Side-chain replacements in a minibinder against glycine cleavage system H protein

The target is the lipoyl-binding domain of glycine cleavage system H protein from Endomicrobium trichonymphae.

Target sequence: KAKVGITDFAQYEITDVVHVELPEIGKQVKKAQPAAVVESVKSAFDIYSPLSGKILEVNDSVLRSPEVINQSPYENGYLFIIE

Starting binder sequence: GKDLKDVEFVIIEFLKKDLKKEKVKLEIYDAETDKPIFKGSKEENKLVAKNLEAKKAAYKISQVLGIPSSVSASYAEYEDDNGNPKFLAAFKLQ

Co-folded model of the target and the binder:
Amino acid sequence: KAKVGITDFAQYEITDVVHVELPEIGKQVKKAQPAAVVESVKSAFDIYSPLSGKILEVNDSVLRSPEVINQSPYENGYLFIIE
Amino acid sequence: GKDLKDVEFVIIEFLKKDLKKEKVKLEIYDAETDKPIFKGSKEENKLVAKNLEAKKAAYKISQVLGIPSSVSASYAEYEDDNGNPKFLAAFKLQ
């Protein structure tokens, strides 16, 4: 079971996050496979999974309030849980 | 072997207990082959970063190694088979 998100330096480089696409619960992902999309006002960024596994949970808070990714990338701003 | 310019995806792994240390023990490997590129402490080469948070270490390590800057850097936090908390950072290379 692993919590996955983007790093503090990634959110700094992306700048203000305005939209997030999260994977479907139950989807099987492989290490280095695109699993999510984070969008700023400037561009969309593919987020690649650091581990292989199945998506157990997604963080609905980042869907409602994408800026939490910038504010708390390691805590409240995580993207999904993988097993 | 494969050299760094041919590597698409790099994993930088270290123990969570090392996250706030000035010098961290880390492993770097090619995610495609799972072969190690570097294993050891930062003190053993020029990658030592002063006042470095371990969460930011992966980015600074990628710059020193000449790995292209990528905004796609993701992390994973988990426990290994021995119950030790670990932190991974993953970079897509160009």

All structures and binding effects described here are predicted by computation rather than measured in a laboratory.

Trial 1. With the binder replacements A58L and A76I, predicted affinity for the target falls sharply, and the starting design remains the incumbent. Helical A58 has no steady target contact, whereas A76, on strand 4, lies against target P50 and L51. The variant cannot be placed reliably. Branched isoleucine may crowd the interface, or leucine may disturb the binder's own packing.

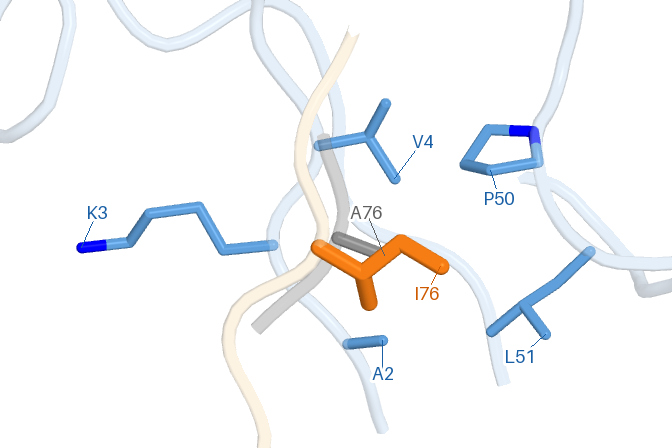
A76I beside target P50 and L51, with the old side chain gray, the new one orange and target residues blue. Dashes in these pictures mark polar contacts in a single prediction; the text follows the consensus of the predictions, so the two can differ.

Trial 2. In the Y78F and F87L variant, modelled binding is about as strong as in the incumbent, which is retained. Binder Y78 rests on target A2 and L51, while F78 only grazes target K1 and A2. L87, on strand 5, preserves the contact with target Y74. Hydrogen bonds to target Y74 and D46 disappear, perhaps offset by new contacts, including a salt bridge from binder K16 to target E75.

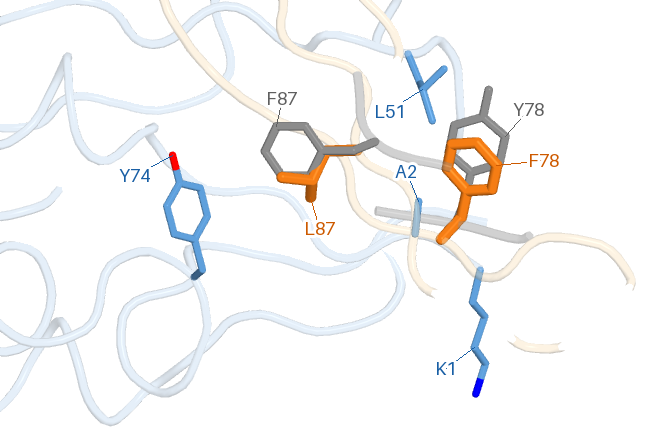
Y78F and F87L with target K1, A2, L51 and Y74.

Trial 3. In terms of predicted binding, F9V with S72V is neither a gain nor a loss, so the incumbent stays. On binder strand 1, V9 still touches target A32 but no longer reaches target Y48. Loop residue 72 trades its hydrogen bond to the target D46 backbone and its contact with target Y48 for nonpolar packing against target I14 and F45, apparently an even exchange overall.

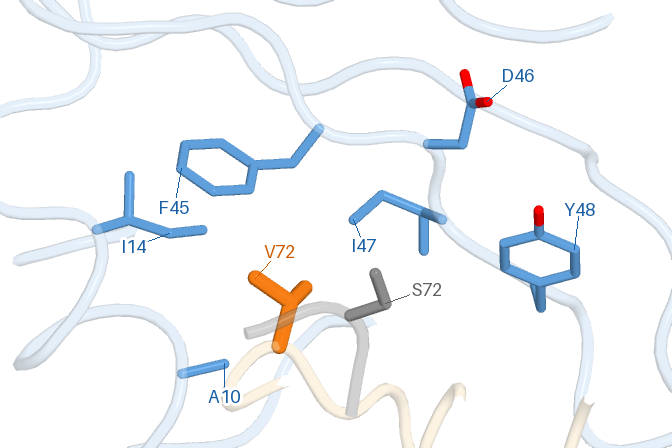
S72V with target I14, F45, D46 and Y48.

Trial 4. With I11D and A73W, computed affinity falls, and the pair is dropped. In the incumbent, I11 on strand 1 touches target K31, and A73 on strand 4 pairs its backbone with target T7. The variant has no dependable docked structure. Tryptophan may be too large for this close backbone pairing, although the new charge at 11 could also contribute.

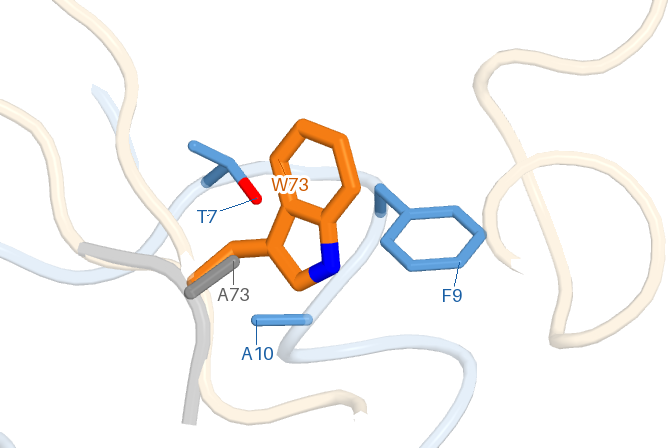
A73W with target T7, F9 and A10.

Trial 5. In the F9D and F87E variant, binding is predicted to be far weaker than in the incumbent, which stands. Binder F9 originally covers target A32 and Y48, and binder F87 meets target Y74. No trustworthy binding arrangement emerges for the variant. Carboxylates are costly to remove from water and probably suit these largely nonpolar contacts poorly.

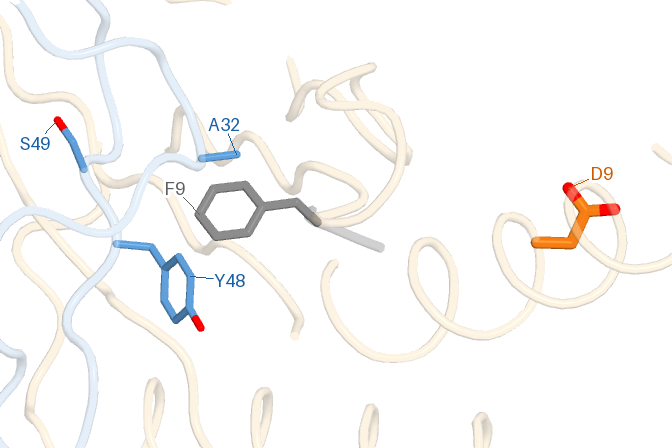
F9D, with the variant laid onto the earlier design's pose, near target A32, Y48 and S49.

Trial 6. In terms of modelled binding, F9W with A73S is about level with the incumbent and is not adopted. W9 covers target A32 and Y48 as phenylalanine does. S73 keeps the backbone pairing with target T7 and adds a side-chain hydrogen bond to it, while binder S72 loses its bond to target D46. A small hydroxyl side chain seems to fit at 73.

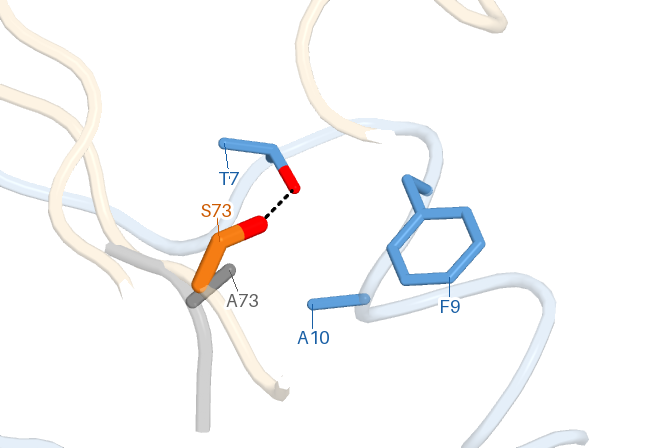
A73S with target T7, F9 and A10.

Trial 7. With E53L and A58G, predicted affinity rises, and the variant becomes the incumbent. Neither loop position 53 nor helix position 58 touches the target steadily, before or after. Elsewhere, binder K55, Y59 and L88 lose interactions with target Y74, F9 and L51, respectively. The contacts do not explain the gain.

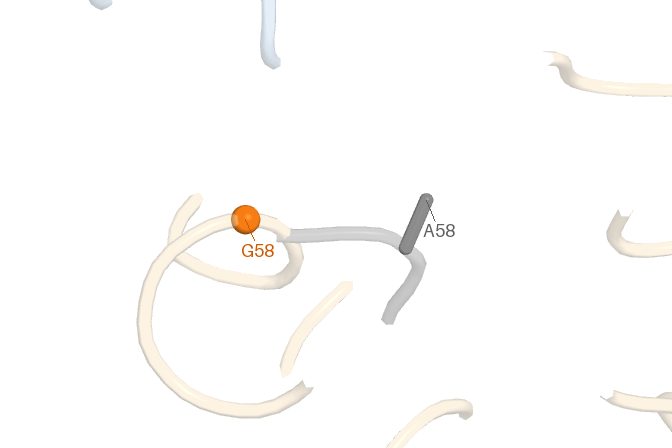
A58G, with the old binder laid onto the new pose and no target residue near enough to draw.

Trial 8. In the F9Y and K86Y variant, the computed association is weaker than in the incumbent, and neither replacement is kept. Binder F9 touches target K31 and A32 in the incumbent, whereas Y9 retains only the latter. Position 86, on strand 5, makes no lasting target contact in either form. The reduced packing may matter, but an indirect effect from 86 cannot be excluded.

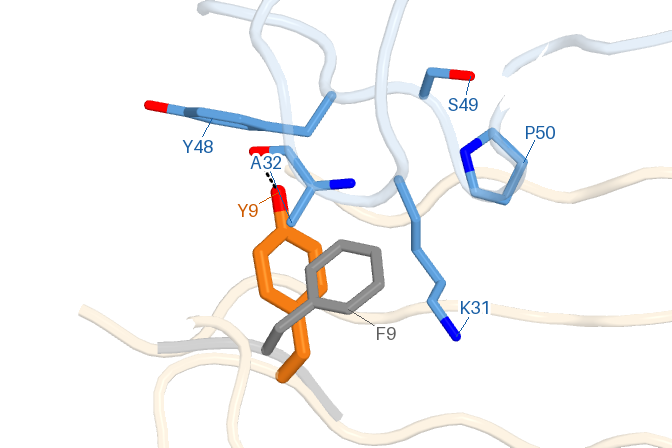
F9Y with target K31, A32 and Y48.

Trial 9. In terms of predicted binding, Y75S with A90R is a large step backward from the incumbent and is discarded. Binder Y75, on strand 4, lies against target V4, G5, I6, T7, P73 and Y74, and hydrogen-bonds to the backbones of target G5 and P73. A90, on strand 5, touches target P50. The variant's placement is uncertain. Serine presumably leaves the tyrosine site unfilled, while arginine brings a charge to a nonpolar contact.

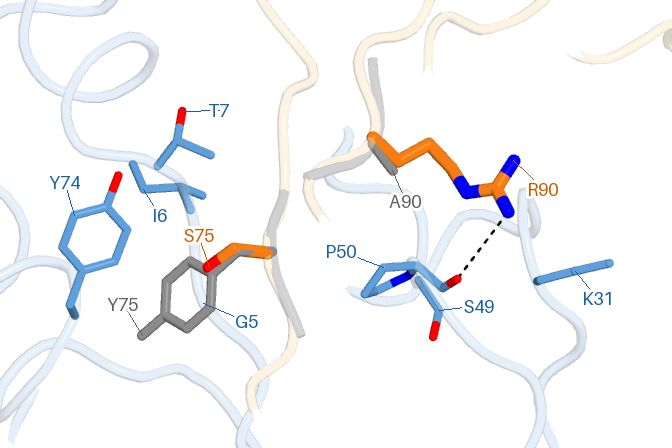
Y75S and A90R with target G5, I6, T7, P50 and Y74.

Trial 10. With Y78Q and K92F, expected affinity falls, leaving the incumbent in place. Q78 touches target A2, as the incumbent's tyrosine does. On strand 5, F92 preserves lysine's contact with target Y48 and also reaches target A32. These contacts give no clear reason for the decline.

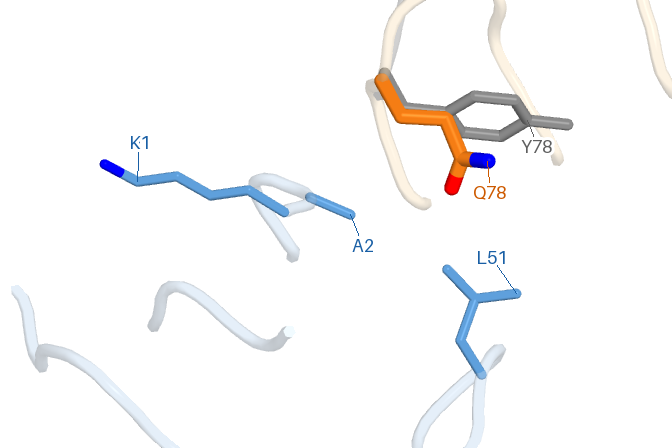
Y78Q with target K1, A2 and L51.

Trial 11. In the S69V and A90M variant, modelled binding is far stronger than in the incumbent, and both replacements are carried forward. Loop residue 69, previously without a steady partner, now meets target F9. M90 extends alanine's contact with target P50 to target A32 and Y48. Binder L53 also engages target Y74, and binder Y59 returns to target F9. Better coverage of nonpolar surface is a likely cause, though neither replacement can be credited alone.

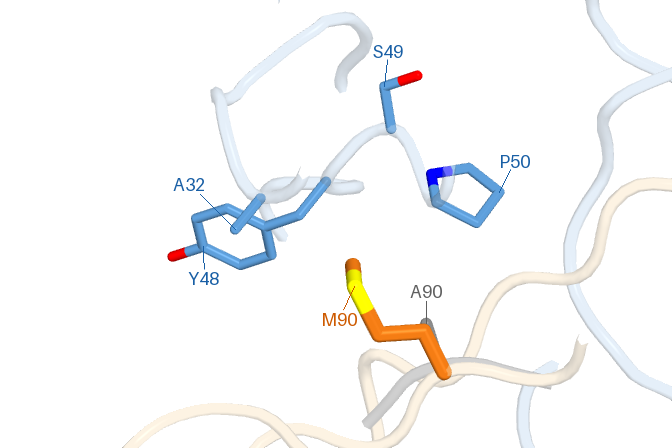
A90M with target A32, Y48, S49 and P50.

Trial 12. In terms of computed binding, G58L with Y75G is a major setback, and the incumbent is unchanged. G75 keeps the backbone hydrogen bond to target G5 but loses all of tyrosine's packing and its bond to target P73. L58 presses against target F9, which glycine only skims, while binder Y59 and L53 lose their packing on target F9 and Y74, respectively. Backbone pairing alone appears insufficient at 75, although leucine may share the blame.

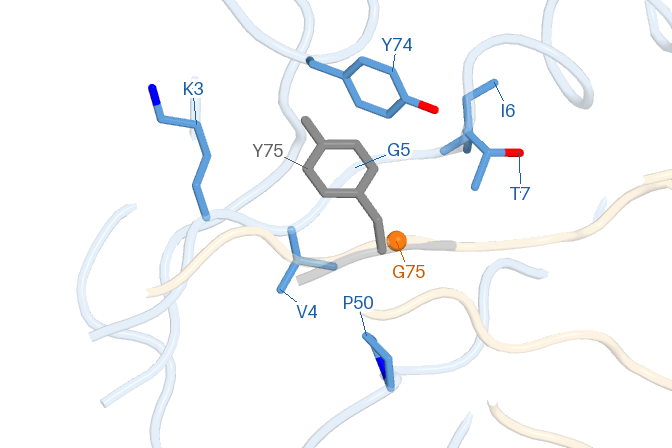
Y75G with target V4, G5, I6, T7 and Y74.

Trial 13. With I11Y and V71A, predicted affinity rises, making this variant the incumbent. Residue 11 only brushes target K31 in either form. In the binder's loop, V71 touches target E13, I14 and F45, whereas A71 touches only the last of these. The gain comes with less packing, so the contacts do not account for it directly; a smaller residue may let the loop settle with less strain.

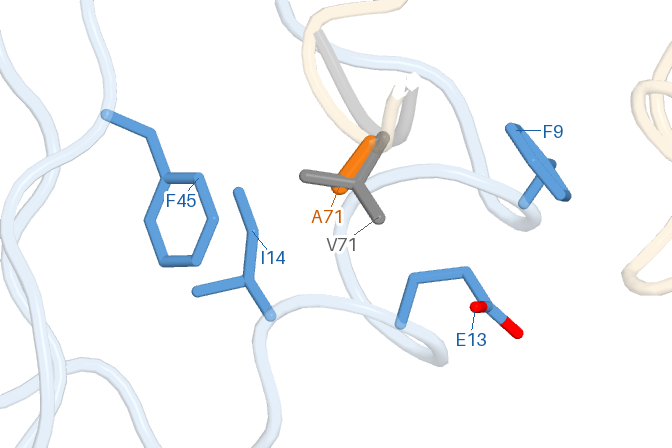
V71A with target F9, E13, I14 and F45.

Trial 14. In the A57L and A73M variant, binding is expected to be far weaker than in the incumbent, which is kept. Helical residue 57 loses its marginal contact with target F9. M73 retains alanine's backbone bond to target T7 and its contact with target F9, and adds packing against that threonine. Further contacts form elsewhere, so the loss has no obvious source, though the extra bulk may strain the fit.

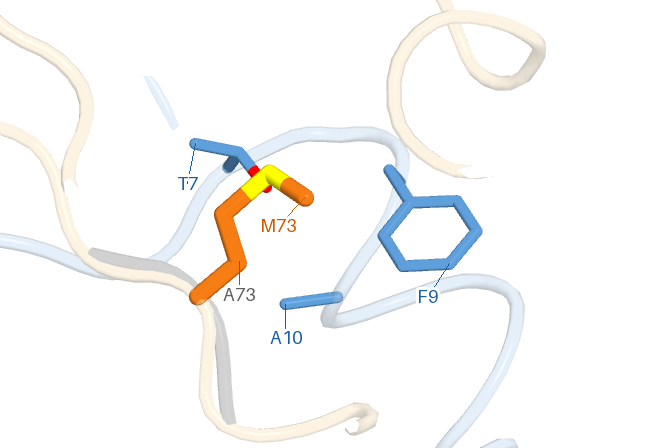
A73M with target T7, F9 and A10.

Trial 15. In terms of predicted binding, V69F with A73Q is a long step backward and is rejected. F69 loses valine's contact with target F9, possibly because the ring cannot fit in the same space. Q73 keeps alanine's interactions and adds a hydrogen bond and packing with target T7. These additions seem unable to offset the loss at 69 or the cost of accommodating a longer polar side chain.

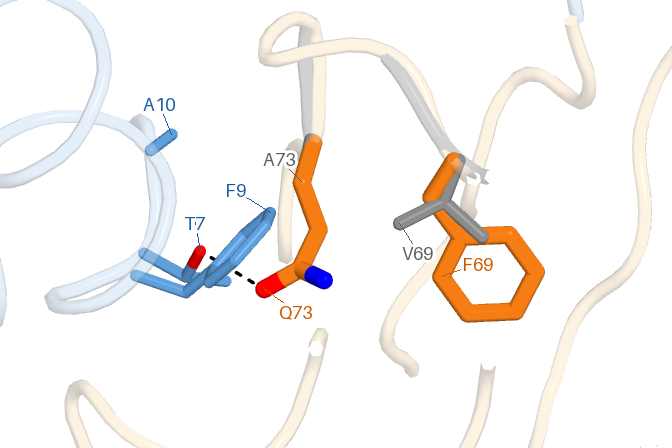
A73Q and V69F with target T7, F9 and A10.

Trial 16. With L53N and Y75W, modelled affinity falls steeply, and the incumbent holds. N53 gives up leucine's packing and backbone hydrogen bond with target Y74. W75 retains tyrosine's partners, reaches target K3 and Y78, and bonds to the target I6 backbone, but binder E77 loses its salt bridge to target K3. The disengaged loop, an oversized ring, or both may be responsible.

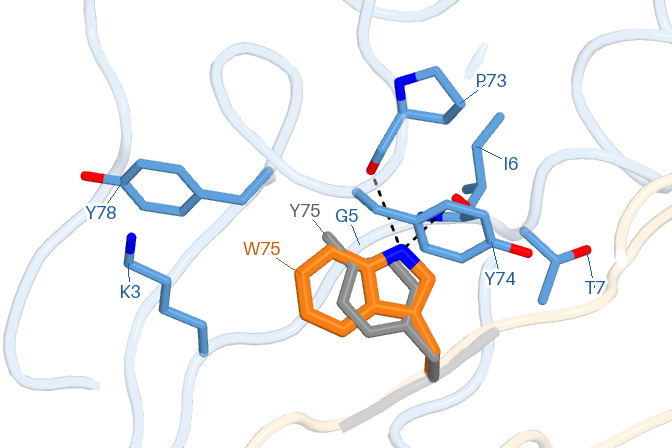
Y75W with target K3, G5, I6, P73, Y74 and Y78.

Trial 17. In the Y11Q and A71L variant, computed binding is far weaker than in the incumbent, and the pair is not kept. Where Y11 scarcely reaches target K31, Q11 hydrogen-bonds to it and to the target P50 backbone. L71 extends alanine's contact with target F45 to target E13 and I14. Added contacts do not explain a loss, but the result agrees with trial 13 in suggesting that 71 prefers a small residue.

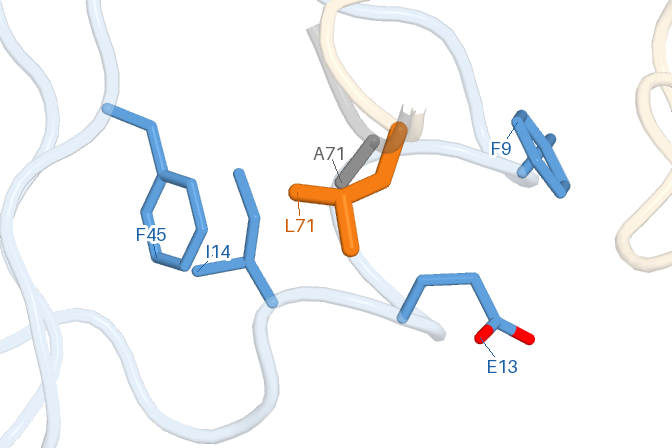
A71L with target F9, E13, I14 and F45.

The best design overall is that of trial 13. It carries I11Y, E53L, A58G, S69V, V71A and A90M, and is predicted to bind far better than the starting design, with a confidently modelled interface.

Final binder sequence: GKDLKDVEFVYIEFLKKDLKKEKVKLEIYDAETDKPIFKGSKEENKLVAKNLLAKKAGYKISQVLGIPVSASASYAEYEDDNGNPKFLAMFKLQ

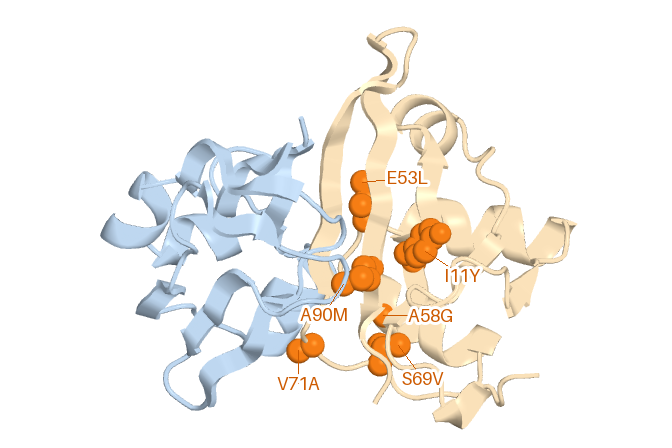
The whole final complex, with the target pale blue, the binder pale orange and side chains that differ from the start as orange spheres.

The predictions favor a binder whose strand 4 pairs with the target's N-terminal segment, through backbone bonds from binder A73, Y75 and E77 to target T7, G5 and K3. Because replacements come in pairs, each side-chain preference is an inference. Tyrosine suits binder position 75, combining broad packing with a hydrogen bond to the target P73 backbone; variants with serine, glycine or tryptophan all fare much worse. Its neighbors appear best kept small, with alanine or serine at 73 and alanine at 76.

Around this strand, the predictions favor nonpolar side chains of matched size on the binder: methionine at 90 and phenylalanine at 9 against target A32 and Y48, valine at 69 against target F9, alanine at 71 against target F45, and leucine at 53 against target Y74. Binder D34, K55 and E77 add salt bridges to target K31, D8 and K3, although no trial varies them. The changes to avoid on the binder are charge at 9, 11, 87 or 90, an aromatic ring at 69, and bulk at 58, 71, 73 or 76, even where the larger residue adds contacts.